A binder for this site on YbeY, a bacterial rRNA maturation RNase, faces a mixed chemical problem: an exposed strand offers backbone hydrogen bonds, but the hydrophobic side chains around it lie among lysines and other polar groups. Nothing here has been assayed, and all structures and effects on binding are computed.

Target: MLNIVSSSRYKINRKLVKTVFSEVLTGYGIPDNAIFNLIFVGKKKMKDISAKYKKENVALPVLSFAYNDRMKNPDSESPFGEIFICYPQAVLLAAERQKKVDIIMTQLIKHGIENILK

Starting nanobody: EVQLVESGGGLVQPGRSLTLSCAASGFISGISWMGWYRQAPGKQRELVAAIEGDSTSYADSVKGRFTISRDNAKNSIYLQMNSLRPEDTALYYCAAVRESELFVTYYWGQGTQVTVSS

This is the structural model for those sequences.
């Protein structure tokens, strides 16, 4: 199960995102009811999150959290992980790589999930 | 996968000492930053001590009382907690961070409870 949290001002292809999520979980043999949170944030919020944890004040494109016990009970109400994506940084990355934002978003989400599971 | 397992928590009287241990296993190549966090009831999780290479850092509230150390052969970090106070009561979490160009991933343990009470 993928919980998507975002400001309404961000253009997010939720159908594509859910498809990518399902494909990655299937590839890792993870049940569909495994809980992941995907949160889209701006630069200021991303810097605040980074500072809270490692006391770093940077807005990286992706910040992921892998939680303990993700392999023990797939029916748990606790998330396997959380993925924070800095939407403005993802847009900049897409421009730099001359790709559509949806393509970059797919790659970031896939790799963010893989970092939690691998 | 990355797994972190904490141990060594318990109930102790003020002024006593405890040593916490955290063993890391799984795909830990490329992880150099590790740290201890704590979360008291009704409070936010806070960084207590961190180690990266030969560098250590501490929260002001524990400087001079707590010492973080690492045993690379055992893939483990330790927190020596001396002169414990009731305000040190918390759930203590081990964390590890993997960084790349675009991604920061935090890996968390399950936590070990430290209770300082008469």
């Amino acid at each position: 199960m993928l919980n998507i949290v975002s400001s309404s001002r961000y253009k997010i292809n939720r159908k594509l995102v859910k498809t990518v999520f399902s494909e990655v979980l299937t590839g890792y043999g993870i049940p569909d009811n495994a809980i992941f949170n995907l949160i889209f944030v701006g630069k200021k919020k991303m810097k605040d999150i980074s500072a809270k944890y490692k006391k770093e004040n940077v807005a990286l494109p992706v910040l992921s959290f892998a939680y303990n016990d993700r392999m023990k009970n797939p029916d748990s109400e606790s998330p396997f992980g959380e993925i924070f994506i800095c939407y403005p940084q993802a847009v900049l990355l897409a421009a730099e790589r001359q790709k559509k934002v949806d393509i970059i978003m797919t790659q970031l989400i896939k790799h963010g999930i893989e970092n939690i599971l691998k | 996968e990355v797994q972190l397992v904490e141990s060594g928590g318990g109930l102790v009287q003020p002024g006593r000492s405890l040593t916490l241990s955290c063993a890391a296993s799984g795909f830990i190549s490329g992880i150099s930053w590790m740290g201890w966090y704590r979360q008291a009831p009704g409070k936010q999780r806070e960084l207590v001590a961190a180690i990266e290479g030969d560098s250590t850092s501490y929260a002001d509230s524990v400087k001079g009382r707590f010492t973080i150390s690492r045993d690379n052969a055992k893939n483990s970090i330790y927190l020596q907690m001396n002169s414990l106070r009731p305000e040190d009561t918390a759930l203590y979490y081990c964390a590890a961070v993997r960084e790349s160009e675009l991604f920061v991933t935090y890996y968390w343990g399950q936590g070990t409870q430290v209770t300082v009470s008469s």

Numbering runs sequentially along each chain, with no antibody scheme. At the start, the binder's CDR3 pairs with the target strand from Val62 to Ala66, while binder framework residues Tyr37 and Trp108 rest against target Tyr53. Each mutant is compared with the parent, the best design so far, and its mutations are dropped unless it becomes the new parent. Mutated residues are always the binder's.

What does E101R do in CDR3, where Glu101 has no lasting contact with the target?

Result: The mutant is expected to be a much weaker binder. Arg101 sits near target Arg97, the pose shifts, and framework contacts with target Phe65 and Asn68 disappear. Charge repulsion may contribute in this parent, though proximity alone does not establish that.

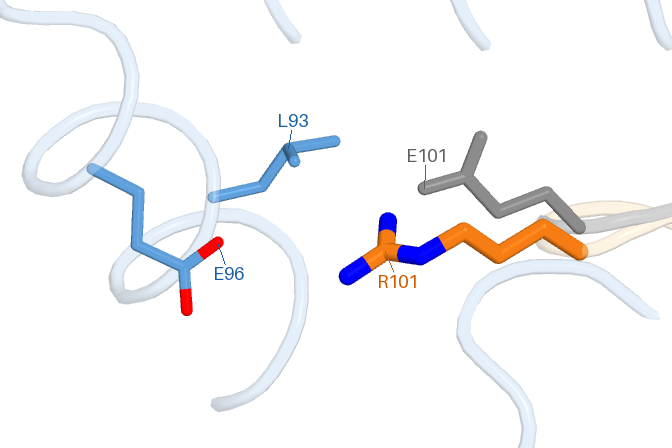
E101R near target Leu93 and Glu96, with the old side chain gray, the new one orange and target residues blue. Each close-up shows one of several predicted models, with close polar atoms joined by dashes; some don't hold up in repeat predictions, and the text doesn't count them.

CDR3 Leu102 lies against target Pro61 and Leu93 and pairs with the Val62 backbone. How does L102F fare?

Result: The calculation disfavors it. Phe102 keeps those contacts and reaches target Arg97, but binder Trp33 and Val97 lose target Lys54. The larger ring may disturb the fit elsewhere.

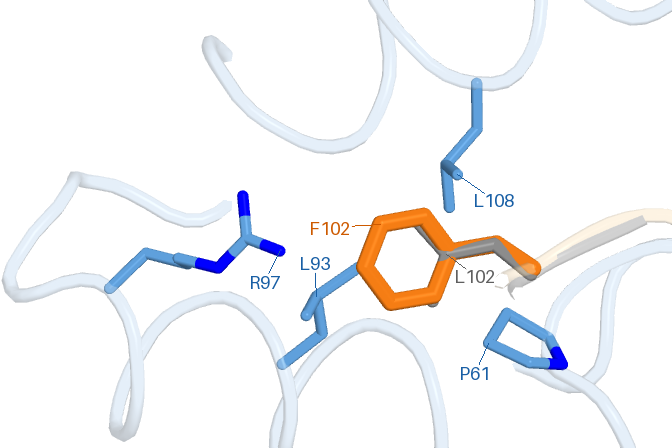
L102F with target Pro61, Leu93, Arg97 and Leu108.

What about E52K, S57N and F103S together? The first two CDR2 positions make no steady contact, while CDR3 Phe103 touches target Val62, Leu108, His111 and Gly112.

Result: This is expected to be a stronger binder and becomes the parent. Ser103 stays against Val62 and hydrogen-bonds to His111, while the CDR2 residues remain unengaged. A small polar group may suit the histidine, but no single mutation can be credited.

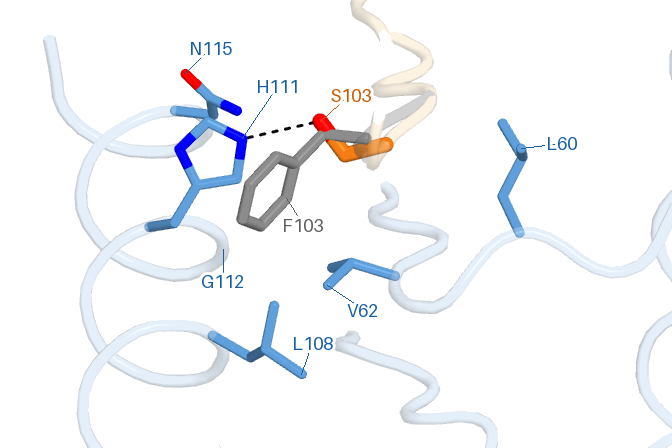
F103S with target Leu60, Val62, Leu108, His111, Gly112 and Asn115.

In CDR3, Leu102 touches target Leu93, and Tyr107 meets target Ala66 and hydrogen-bonds to the Asn115 backbone. What follows from L102A with Y107I?

Result: Weaker binding is expected. Ala102 touches target Pro61 but not Leu93, and Ile107 keeps Ala66 without the hydrogen bond. Either loss could matter.

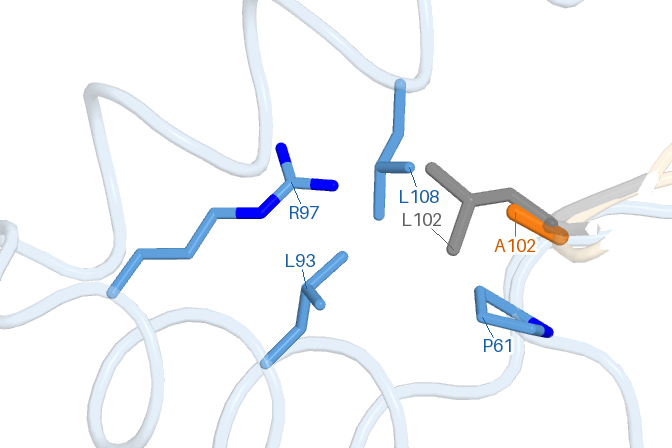
L102A with target Pro61, Leu93, Arg97 and Leu108.

How does S103G fare, given that Ser103 contacts target Val62 and His111?

Result: It is strongly disfavored by the calculation. Gly103 only grazes both residues, and the pose shifts. Losing the hydroxyl's bond to His111 and loosening the backbone are both plausible causes.

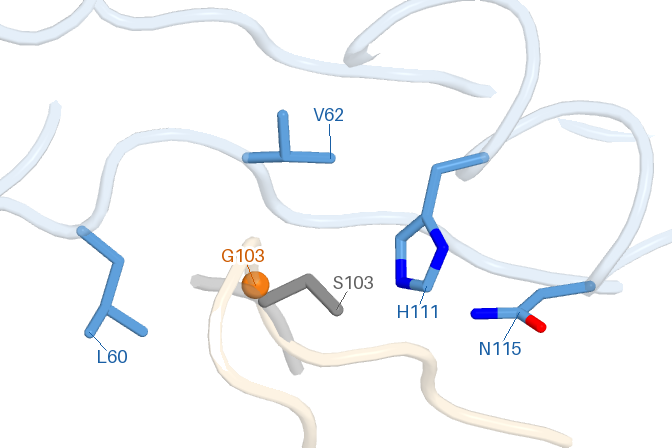
S103G with target Leu60, Val62, His111 and Asn115.

CDR1 Phe27 rests on target Lys118, while CDR3 Val104 touches target Leu63 and pairs with the Val62 and Ser64 backbone. What do F27Q and V104H do?

Result: A much weaker binder is expected, with no reliable pose. Histidine may fit the paired strand less well than valine, although F27Q could share the blame.

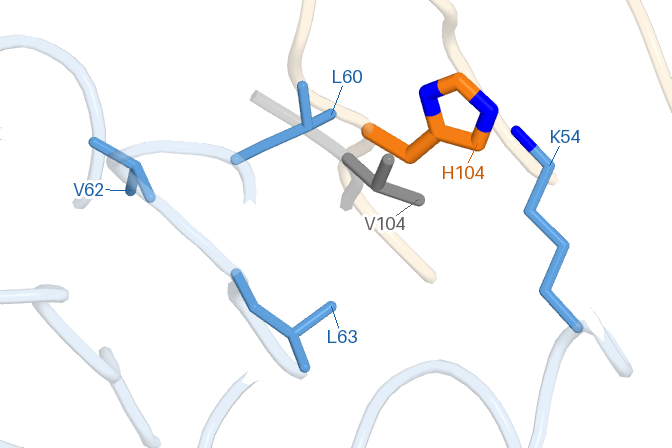
V104H laid onto the parent's pose, with target Lys54, Leu60, Val62 and Leu63.

What happens with E99Y, where CDR3 Glu99 forms a salt bridge to target Lys54?

Result: The calculation strongly disfavors the mutant and cannot place it with confidence. Neutral tyrosine cannot form the salt bridge, which suggests that this charge pair helps anchor the loop.

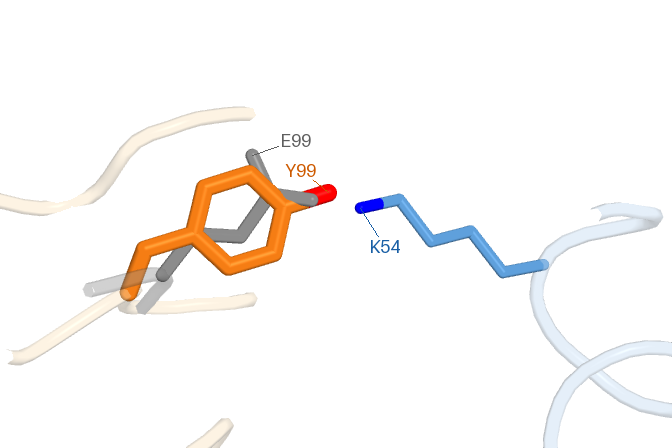
E99Y laid onto the parent's pose, with target Lys54.

CDR3 Tyr106 sits among target Tyr53, Leu63 and Phe65, its backbone paired with Ser64 and Ala66. What does Y106F do?

Result: The mutant is favored by the calculation and becomes the parent. Phe106 keeps these contacts, and both it and binder Val104 now touch target Lys54. This largely hydrophobic patch probably accommodates the ring better without its hydroxyl.

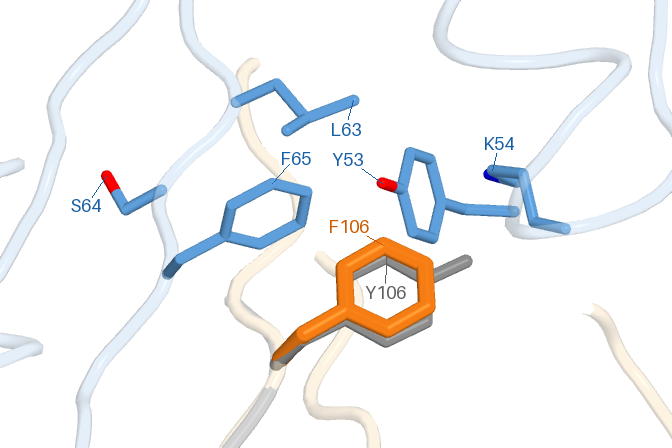
Y106F with target Tyr53, Lys54, Leu63, Ser64 and Phe65.

How do W33S, S100G and L102D act together? CDR1 Trp33 leans on target Lys54, CDR3 Ser100 brushes target Leu60 and His111, and Leu102 covers target Pro61 and Leu93.

Result: Binding is expected to be much weaker. In a different pose, Ser33 loses contact, the Gly100 backbone bonds to Lys54, and Asp102 bonds to target Ser64, His111 and Asn115. A charge at 102 probably suits leucine's hydrophobic patch poorly, but its effect is not isolated.

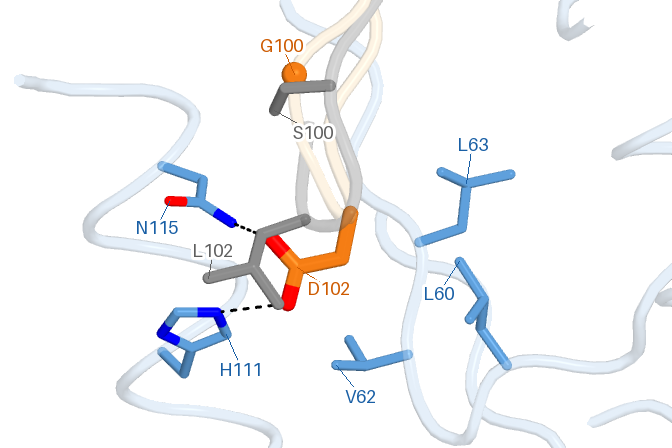
L102D and S100G, with the parent laid onto the new pose beside target Leu60, Val62, Leu63, His111 and Asn115.

Val104 now nestles against target Lys54, Leu60 and Leu63. What comes of V104F?

Result: It is heavily disfavored, and no dependable pose emerges. As with histidine, the likely difficulty is a bulky ring where a compact, strand-favoring side chain fits.

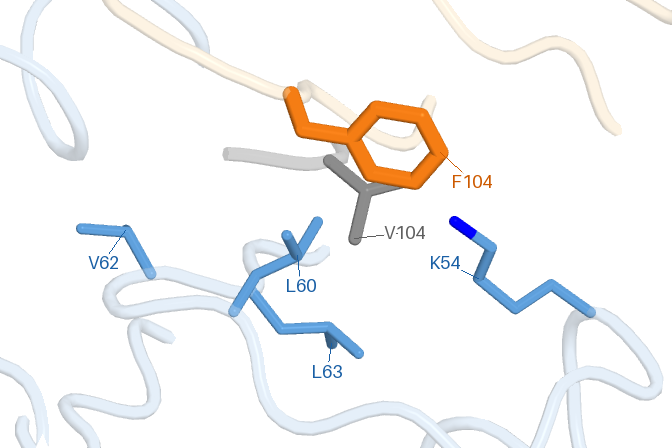
V104F laid onto the parent's pose, with target Lys54, Leu60, Val62 and Leu63.

What is the effect of S32D in CDR1, where Ser32 has no stable target partner?

Result: Predicted binding is about the same, so the parent stays. Asp32 also finds no partner, which probably explains the indifference.

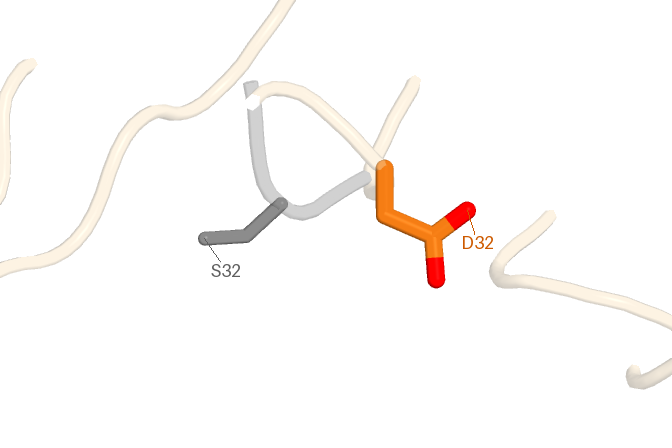
S32D, with no target residue close enough to draw.

Glu99 pairs with target Lys54, Phe106 occupies the target's Tyr53 patch, and Tyr107 bonds to the target's Asn115 backbone. What of E99R, F106Y and Y107R?

Result: This mutant is expected to be a much weaker binder. Arg99 gains a salt bridge to target Glu56 but faces the positive Lys54. Tyr106 keeps the ring's contacts, and Arg107 bonds to the backbone of target Ile116 instead. The charge reversal and the restored hydroxyl are both plausible costs, given the earlier single mutations.

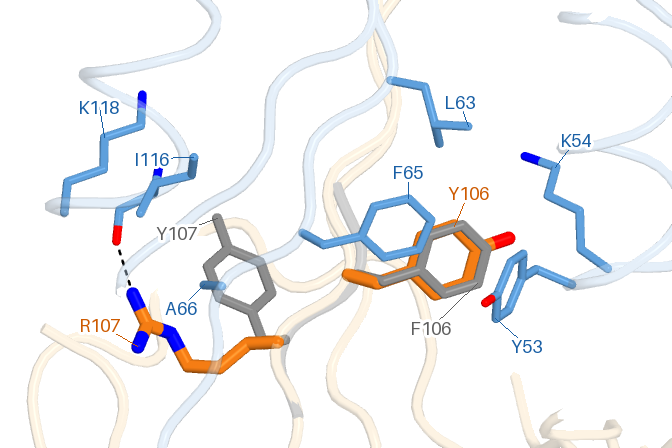
F106Y and Y107R with target Tyr53, Lys54, Leu63, Phe65, Ala66, Ile116 and Lys118.

What do F27L, N57E and S100Y bring? Phe27 touches target Lys118, Asn57 skims target Lys55, and Ser100 skims target Leu60 and His111.

Result: The calculation disfavors the combination. Leu27 and Glu57 keep the same partners, and Tyr100 lightly meets target His111 and Asn115. These contacts do not explain the decline.

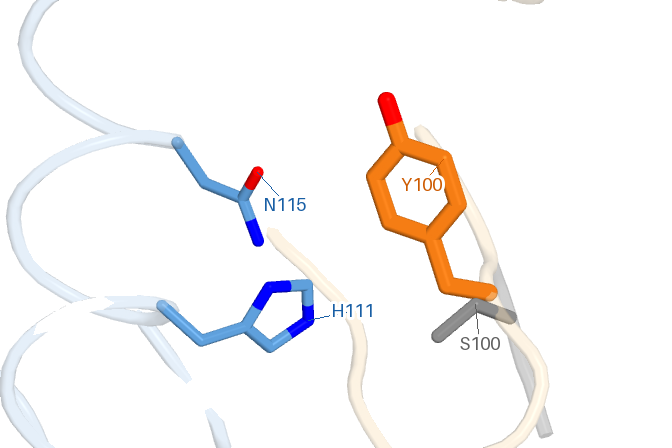
S100Y with target His111 and Asn115.

CDR1 Gly30 has no steady contact, and Glu101 now grazes target Leu60. How does G30I with E101R fare?

Result: A stronger binder is expected, and both mutations pass into the new parent. Ile30 makes no steady contact and Arg101 again lies near target Arg97, while binder Arg98 and Thr105 gain hydrogen bonds to target Asn115. E101R was strongly disfavored in the starting design, so its effect seems to depend on the surrounding sequence, or G30I outweighs it.

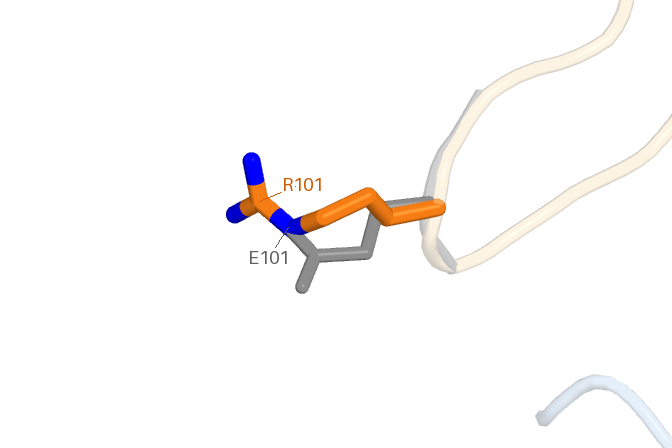
E101R, with no target residue close enough to draw.

What happens with I28T and L102S, where CDR1 Ile28 has no regular partner and Leu102 rests on target Pro61 and Leu93?

Result: The pair is strongly disfavored. The pose changes, with Ser102 bonding to the target's Ser64 backbone, His111 and Asn115, much as Asp102 did.

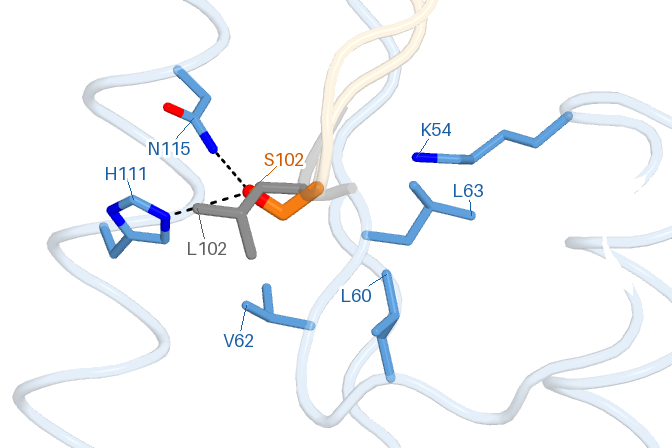
L102S, with the parent laid onto the new pose beside target Lys54, Leu60, Val62, Leu63, His111 and Asn115.

And what does L102S do alone, starting from the same leucine contacts?

Result: Much weaker binding is again expected, so I28T is not needed for the loss. Ser102 leaves Pro61 and Leu93, moves its backbone pairing from target Val62 to Ser64, and bonds to His111 and Asn115. The new hydrogen bonds apparently cannot replace leucine's hydrophobic fit.

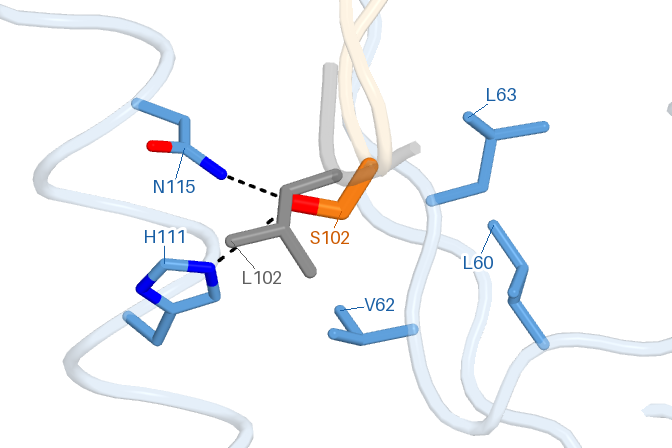
L102S, with the parent laid onto the new pose beside target Leu60, Val62, Leu63, His111 and Asn115.

Asn57 brushes target Lys55, Glu99 pairs with target Lys54, and Leu102 covers target Pro61 and Leu93. What follows from N57F, E99V and L102G?

Result: The calculation strongly disfavors the mutant and yields no trustworthy pose. Removing both the salt bridge and the leucine is a likely cause, though the three effects cannot be separated.

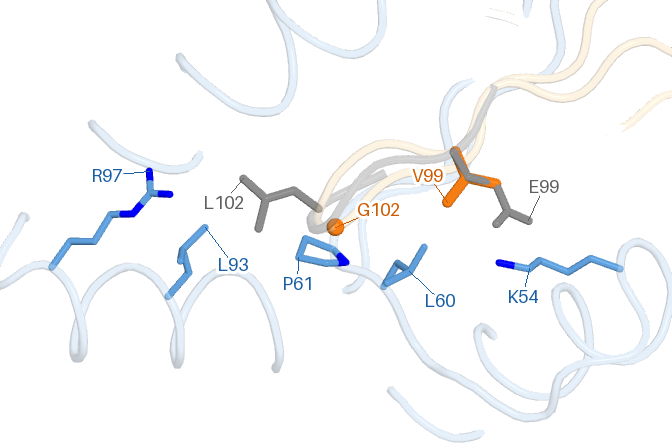
L102G and E99V laid onto the parent's pose, with target Lys54, Leu60, Pro61, Leu93 and Arg97.

The best design overall carries G30I, E52K, S57N, E101R, F103S and Y106F. It is expected to be a much stronger binder than the start, and its interface is modelled with confidence.

Final nanobody: EVQLVESGGGLVQPGRSLTLSCAASGFISIISWMGWYRQAPGKQRELVAAIKGDSTNYADSVKGRFTISRDNAKNSIYLQMNSLRPEDTALYYCAAVRESRLSVTFYWGQGTQVTVSS

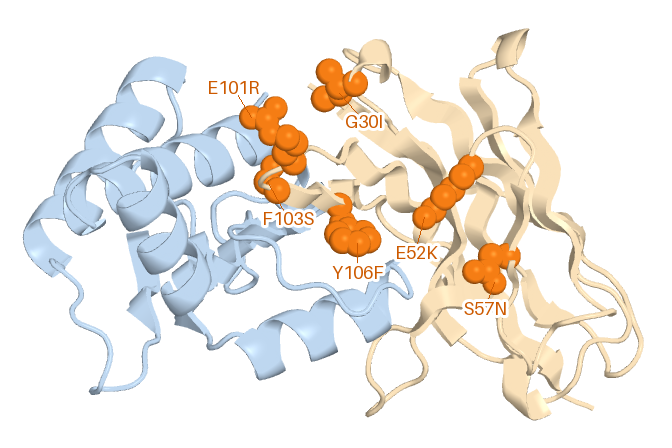
The final complex, with the target pale blue, the binder pale orange and side chains that differ from the start as orange spheres.

For this target, the predictions favor a CDR3 that pairs with the strand from Val62 to Ala66 and carries closely fitted side chains. On the binder, that means leucine at 102 against target Pro61 and Leu93, serine at 103 bonding to target His111, compact valine at 104, and phenylalanine at 106 among target Tyr53, Leu63 and Phe65. The favored designs also keep binder Glu99 opposite target Lys54, binder Tyr107 bonded to target Asn115, and the framework aromatics on target Tyr53. The predictions argue against small, polar or aromatic residues at 102, glycine at 103, rings at 104 and loss of the acid at 99, while arginine at 101 has to be judged in its sequence context.